# A nanobody interface on an ArsR-type helix-turn-helix protein

The nanobody covers a surface formed by the β-strands of its target, an adjoining helix, and the end of another helix with its following loop. Acidic side chains lie here among nonpolar residues and exposed backbone. The target is an HTH arsR-type domain-containing protein from Verrucomicrobiota.

Target sequence: MPKIDCLPAMKALAEENRLRLMRLLLSGERSVNDLADATGMSQYNVSKHLRVLREAGLLTQEKQGQQRLYAIAPALAEHLADNASVLDLGCCQFDFKKLVS

Starting nanobody: EVQLVESGGGLVQPGGSLRLSCVGSGRISFRLGAGWYRQAPGQEPEFLARIHFTDTITYADSVKGRFTISRDLAKSTVYLQMDYLKPEDTAVYYCNAPISGTNEYAWGQGTQVTVSS

Co-folded model of the target and the binder:
């Protein structure tokens, strides 16, 4: 499963808060607490959004001590590394550089 | 075949330095990132440092200012420079990296570092 399926990814990315979370995770792995602090969302809502993104194959998680850290999935990372933060799903393109502000 | 091989470990006095190397082959792509971990006898594995695919670097607090991660993509090698070594740095050191074309990570076999008078 090295490729990211277009439709599940589009559904996961079609929500403003999930796009904000993705942008933050492009700079490195983050805990739920870090993401909640950075976005102003509750930890519960952040966790719900992260689950949607992870189930779509966009994120992985790793336990580090008492925290779970979320990161861009390796398959997505490989694609983004080749395209300077643009995700090309074949059917559409997401430009993560434009998710700020 | 996918392999990560650590080297550069050994016996060193407190205050000394070592440089660990992690050579990747097969479908290892250090441009996608790489990390270093260690495990001392009777302890949980500990994250030390990671280079992300965006070139952002993360260090564990226990090693900030003493350890430096770097990579040389042309040589398919990731390094961990360890300075000001202490007896509590004694452990087996492991690297890991993503396997290109998958969502899986490969791990090396480890290299022993012993810091002792």
């Amino acid at each position: 499963m090295p490729k990211i399926d277009c439709l599940p990814a589009m559904k996961a990315l079609a929500e403003e808060n999930r796009l904000r979370l993705m942008r933050l995770l492009l700079s490195g792995e983050r805990s739920v607490n870090d993401l909640a602090d950075a976005t102003g969302m509750s930890q519960y809502n952040v966790s719900k959004h992260l689950r949607v993104l992870r189930e779509a194959g966009l994120l992985t998680q790793e336990k580090q001590g008492q925290q779970r850290l979320y990161a861009i999935a390796p398959a997505l990372a490989e694609h983004l590394a080749d395209n300077a933060s643009v995700l090309d799903l074949g059917c559409c393109q997401f430009d993560f550089k434009k998710l700020v502000s | 075949e996918v392999q990560l091989v650590e080297s550069g470990g050994g016996l060193v006095q407190p205050g000394g330095s070592l440089r660990l190397s992690c050579v990747g082959s097969g479908r290892i792509s250090f441009r996608l990132g790489a990390g270093w971990y260690r495990q001392a006898p009777g302890q949980e594995p500990e994250f030390l440092a990671r280079i992300h695919f965006t070139d952002t670097i993360t260090y564990a607090d226990s090693v900030k200012g003493r350890f430096t991660i770097s990579r040389d993509l042309a040589k398919s090698t990731v390094y961990l420079q360890m300075d000001y070594l202490k007896p509590e740095d004694t452990a087996v050191y492991y690297c890991n990296a993503p396997i290109s074309g998958t969502n899986e990570y490969a791990w090396g076999q480890g290299t022993q570092v012993t810091v002792s008078s």

All structures are computed, so every effect on binding described here is a prediction and not a measurement. Numbering runs sequentially along each chain and follows no antibody scheme. Target residues are labelled as such, and all others belong to the nanobody. Each step is made from, and compared with, the best design so far.

## The contacts around target P74

Step 1 introduces L32S/T56S. L32 in CDR1 rests against target E78, while T56 in CDR2 contacts target S27 and hydrogen-bonds to its backbone. The pair is predicted to be helpful and is carried forward. S32 meets target P74 and bonds to its backbone, whereas S56 only grazes target S27 and G28. Among other gains, T58 bonds to target E29. A small hydroxyl side chain may suit the backbone at the start of this helix, although this step does not separate the two substitutions.

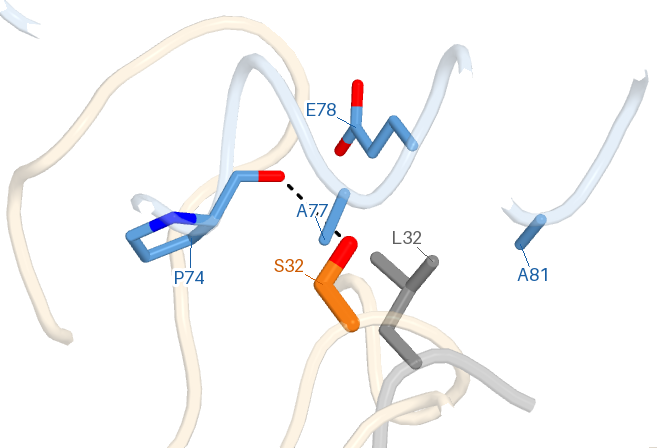
L32S beside target P74, A77, E78 and A81, with the old side chain gray, the new one orange and target residues blue. In every panel, a dashed line is a polar contact in that particular model; the text counts only contacts that most of the models share.

Step 2 makes N103L/Y105S in CDR3. Both original residues lie against target P74, and N103 also bonds to the backbone of target A75. The change is predicted to be very harmful, and the variant cannot be placed reliably on the target. Loss of the amide's hydrogen bond, the aromatic cover over the proline, or both may be responsible.

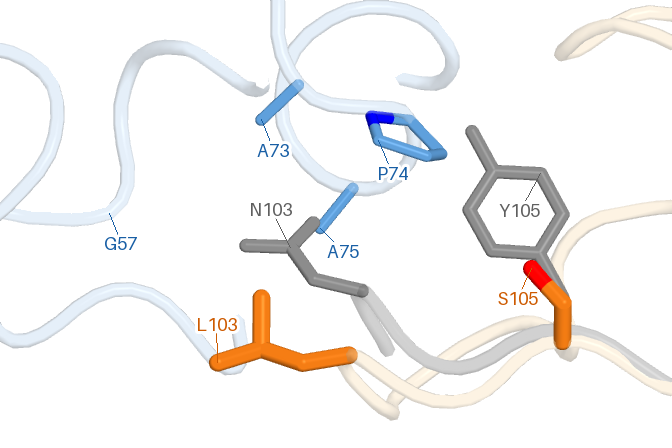
N103L/Y105S, laid onto the earlier design's pose, with target G57, A73, P74 and A75.

In step 3, P98L replaces another CDR3 residue that touches target P74. This substitution alone is predicted to be strongly harmful. No dependable complex emerges. Proline may hold the base of the loop in shape while fitting a space that leucine cannot.

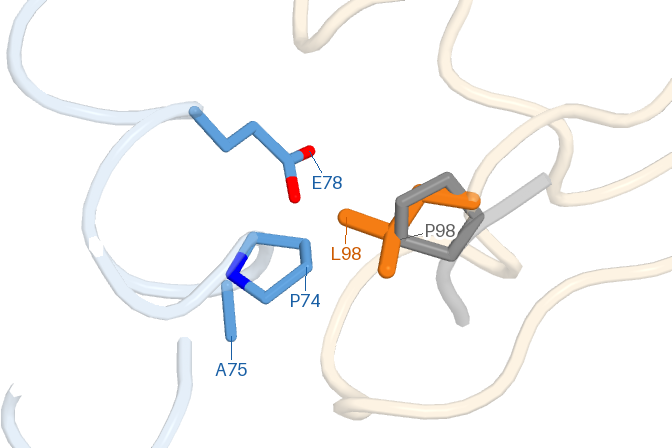
P98L near target P74, A75 and E78.

Step 4 tests S32H, replacing the serine that touches target P74 and bonds to its backbone. Histidine is predicted to be harmful, so serine stays. H32 lies against target A77 and E78 without that bond, and R31 loses contact with target A81. The ring is probably too large to approach the backbone as serine does.

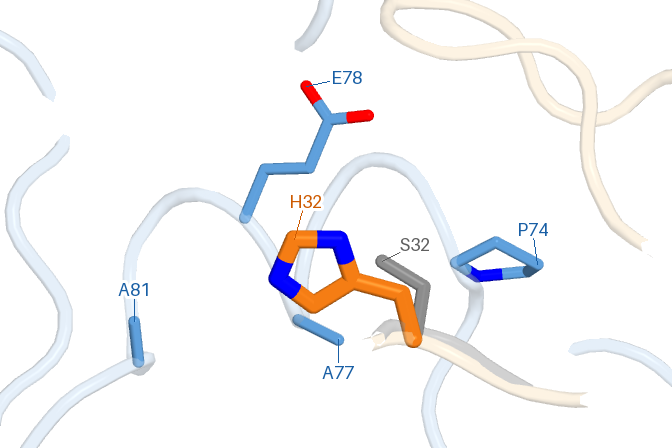
S32H with target P74, A77, E78 and A81.

## CDR2 and the neighbouring loops

Step 5 combines R31K/F53Y/I57T/G101M. R31 touches target A81 and forms a salt bridge with target D82, and F53 sits among target I72, A77, L80 and A81. I57 has no lasting contact, while the G101 backbone bonds to target E78. Together the substitutions are predicted to be helpful, and all four are kept.

K31 preserves the arginine's contacts, and T57 still has no steady partner. Y53 stays on the nonpolar patch and adds a bond to the backbone of target L26. M101 keeps the backbone bond and reaches target M1, while neighbouring T102 gains a main-chain bond with target A75. The added hydrogen bonds and methionine packing could each contribute, but no single substitution can be credited.

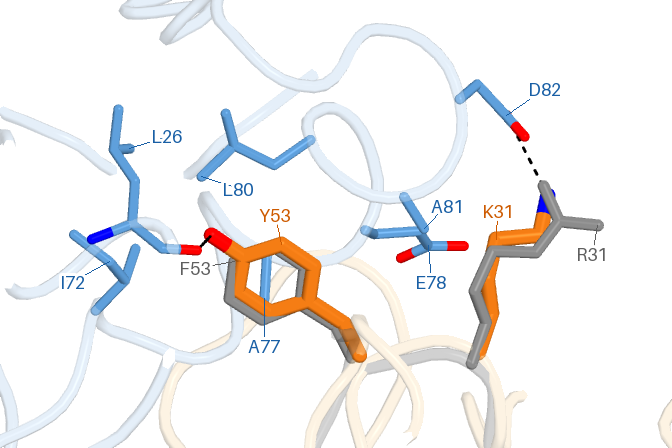
F53Y and R31K with target L26, I72, A77, L80, A81 and D82.

Step 6, Y53M, removes the ring that contacts target A77, L80 and A81, along with the hydroxyl bonded to target L26. The substitution is predicted to be very harmful and leaves the binding orientation uncertain. Because phenylalanine also occupies this site in earlier designs, the likelier cause is loss of the rigid aromatic surface, and not of the hydroxyl alone.

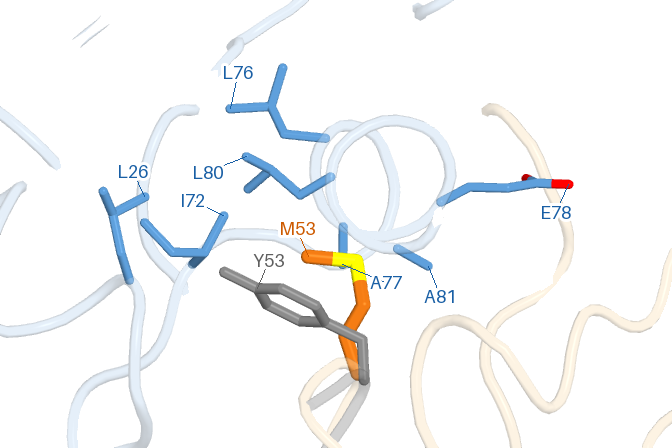
Y53M, laid onto the earlier design's pose, among target L26, I72, A77, L80 and A81.

Step 7 makes H52Y at a CDR2 position that touches target G28. Tyrosine is predicted to be very helpful and joins the best design so far. It lies against target E29 and A71 and hydrogen-bonds to target Q64. F47 gains contact with target E62 and K31 with target E78, although R50 loses its salt bridge to target E29 and Y53 its bond to target L26. The longer side chain appears to outweigh these losses by spanning from the target's loop to its strands.

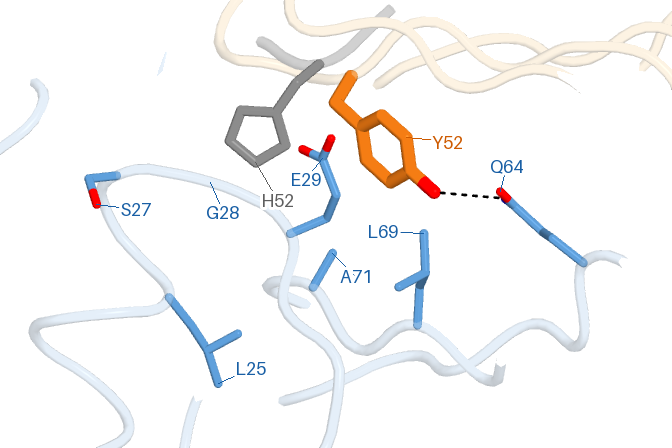
H52Y with target G28, E29, Q64, L69 and A71.

In step 8, S56T restores the starting residue where serine now bonds to target E29. The reversal is predicted to be harmless, with essentially no change, and is not adopted. Threonine makes the same bond, which suggests that either hydroxyl side chain serves.

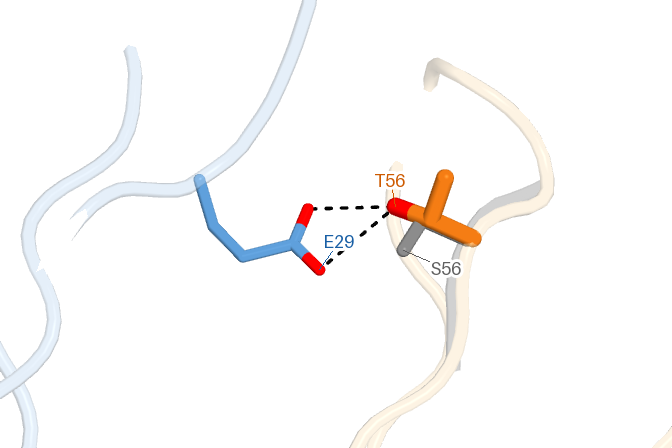
S56T beside target E29.

## The loops at target E78 and across the strands

Step 9 applies S100P to a CDR3 serine that hydrogen-bonds to target E78. Proline here is predicted to be highly harmful. It makes only glancing contact with the glutamate, and N103 loses both its bond to the backbone of target G57 and its contact with target P74. Beyond removing a hydrogen-bond donor, proline probably distorts the loop.

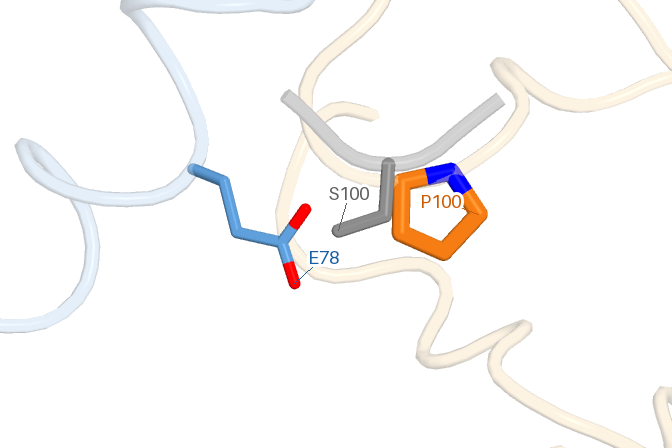
S100P beside target E78.

Step 10 introduces Y52F/Y53F/T102S/N103D. Y52 bonds to target Q64, and Y53 now bonds to the backbone of target L25 and I72. T102 touches target K3 and pairs with the main chain of target A75, while N103 bonds to the backbone of target G57 and A75. The set is predicted to be very harmful, with no reliable pose. Removing both tyrosine hydroxyls and placing a carboxylate near backbone carbonyls could each disrupt the interface, but their effects are not separated.

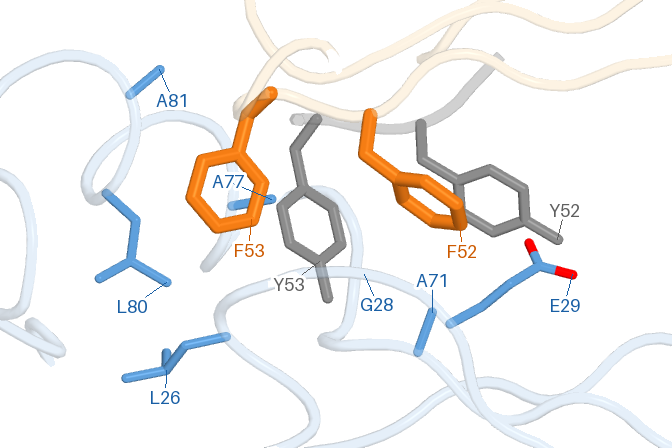
Y53F and Y52F with target L26, G28, E29, A71, A77, L80 and A81.

Step 11, S32L, returns leucine to a position where serine touches target P74 and bonds to the backbone of target P74 and E78. This reversal is predicted to be strongly harmful. L32 rests on target A77 and E78 without those bonds, and both S29 and K31 lose their contacts with target E78. Leucine probably holds CDR1 away from the helix. Taken with step 8, this points to L32S as the source of the gain in step 1.

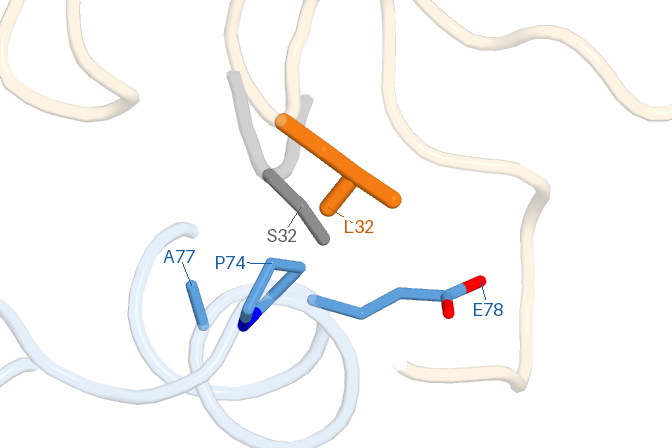
S32L with target P74, A77 and E78.

Step 12 makes S32R/R50K/T102G/Y105F. S32 and Y105 both contact target P74, R50 forms a salt bridge with target E62, and T102 meets target K3 and A75. The combination is predicted to be very harmful, and the model settles on no convincing complex. Arginine's bulk at position 32 would fit the earlier results, though the other substitutions may contribute.

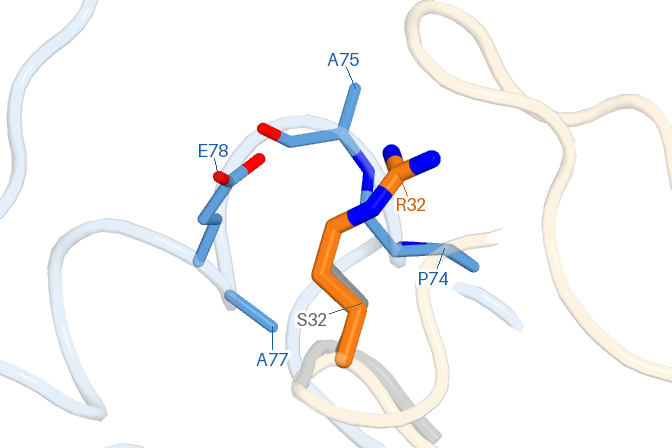
S32R near target P74, A75, A77 and E78.

In step 13, S32H/S100Y exchanges two serines for rings. S32 bonds to the backbone of target P74 and E78, and S100 bonds to target E78. The pair is predicted to be severely harmful. New contacts cannot be assigned with confidence, but crowding against the helix is a plausible cause.

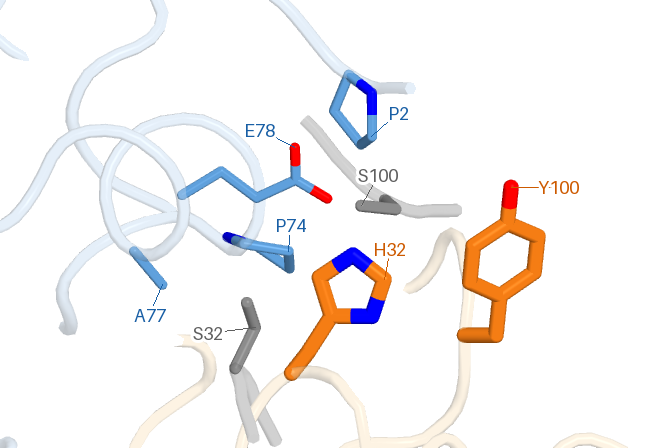
S32H/S100Y with target P2, P74, A77 and E78.

Step 14 tests R50H/T102V, changing the salt-bridge partner of target E62 and the threonine beside target K3 and A75. These substitutions are predicted to be very harmful. H50 only brushes target Q64, and V102 keeps the contact with target K3 but lacks the main-chain bond to target A75. Histidine is probably too short and too weakly charged to replace arginine, although either lost interaction could matter.

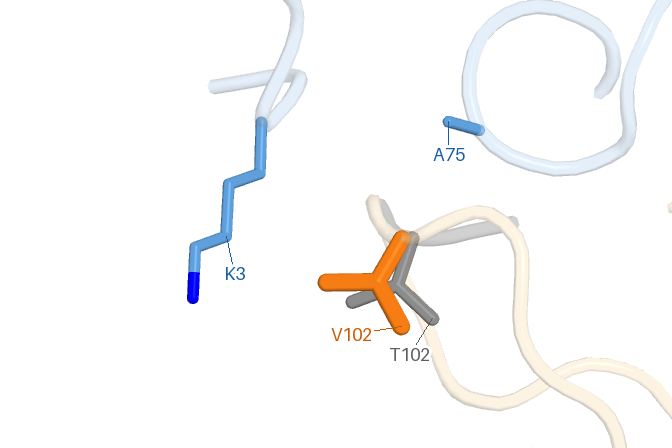
T102V with target K3 and A75.

Step 15, S32L/S100A, places nonpolar residues at the two serines that bond to target P74 and E78. The result is predicted to be highly harmful, with no well-defined pose. S32L alone carries a large penalty in step 11, so the effect of alanine at position 100 remains unknown.

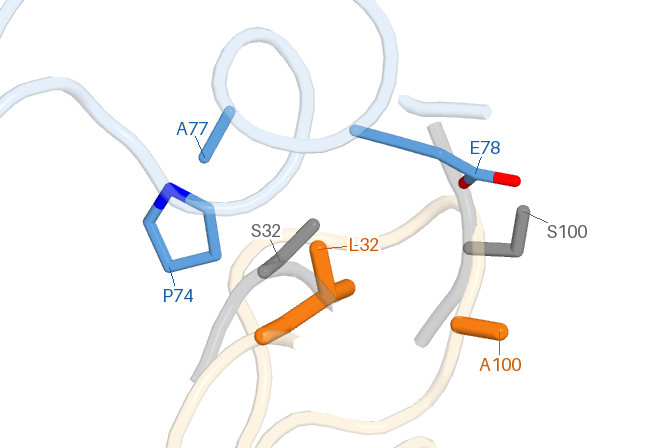
S32L/S100A near target P74, A77 and E78.

Step 16 combines S32M/Y52W/S56A/Y105T. S32 and Y105 touch target P74, Y52 spans target E29, A71 and Q64, and S56 bonds to target E29. Together they are predicted to be very harmful to replace in this way, and the variant has no trustworthy placement. Larger residues at positions 32 and 52, lost hydrogen bonds and the missing ring at position 105 are all possible causes.

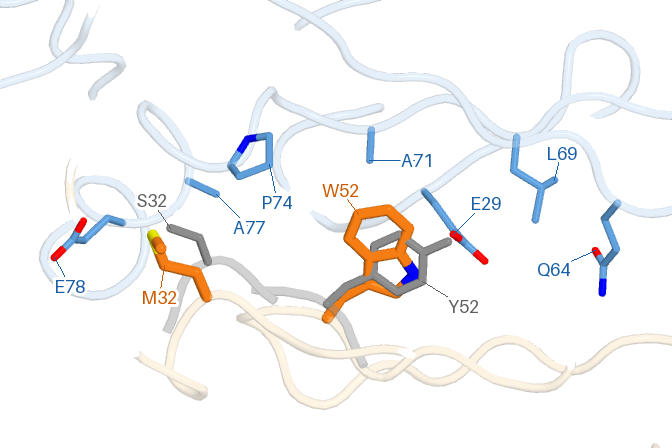
Y52W and S32M with target E29, Q64, L69, A71, P74, A77 and E78.

Step 17 introduces S29A/Y105D. S29 in CDR1 bonds to target E78, and Y105 lies against target P74. This pair is predicted to be strongly harmful and yields no secure model of the complex. Alanine cannot make the hydroxyl bond, and aspartate trades an aromatic ring for negative charge near an acidic surface. Either could explain the result.

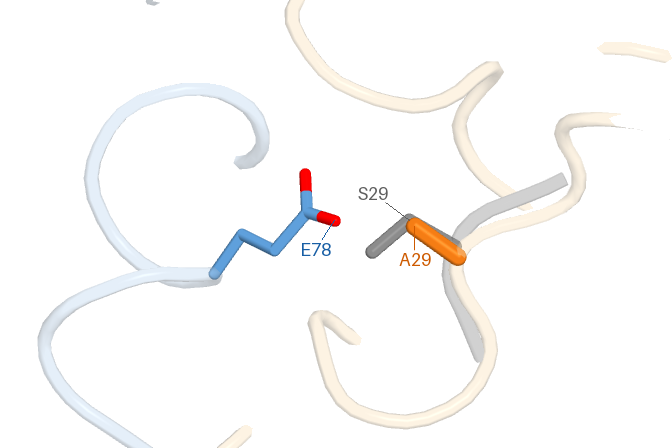
S29A beside target E78.

Step 18 makes Y52H/T102Y. Y52 contacts target E29, A71 and Q64, while T102 touches target K3 and bonds to target A75. The change is predicted to be very harmful. H52 falls back to target G28, and Y102 only skims target M1, P2, P74 and A75. S32 also loses its bond to target P74. Undoing step 7 probably accounts for some of the penalty, and the bulk of Y102 may add to it.

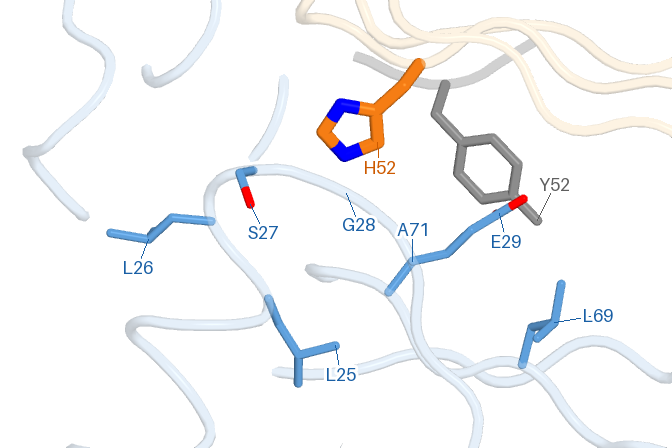
Y52H with target S27, G28, E29, L69 and A71.

## The whole interface

The best design overall comes from step 7 and carries R31K/L32S/H52Y/F53Y/T56S/I57T/G101M. Its interface is modelled with confidence, and the substitutions together are predicted to be very helpful relative to the start.

Final nanobody: EVQLVESGGGLVQPGGSLRLSCVGSGRISFKSGAGWYRQAPGQEPEFLARIYYTDSTTYADSVKGRFTISRDLAKSTVYLQMDYLKPEDTAVYYCNAPISMTNEYAWGQGTQVTVSS

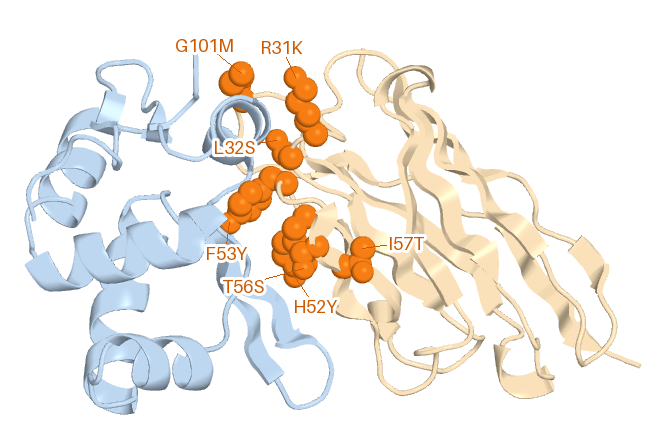
The final complex, with the target pale blue, the nanobody pale orange and side chains that differ from the start as orange spheres.

The predictions favor small hydrogen-bonding residues against the helix bearing target P74 and E78, most clearly S32, with S100 alongside. In CDR2 they favor aromatic rings: Y52 reaches target Q64, and Y53 covers target I72, A77 and L80. P98, N103 and Y105 surround target P74, M101 and T102 meet the target's N-terminus, and K31 and R50 offer positive charge to target D82 and E62, respectively. Among these last seven residues, only P98 is tested alone. Position 56 accepts serine or threonine.

The predictions disfavor bulky residues at position 32, histidine at 52, methionine at 53, leucine at 98 and proline at 100. Less specifically, they disfavor combinations that remove the R50 salt bridge, the bonds to the target's backbone or the cover over target P74.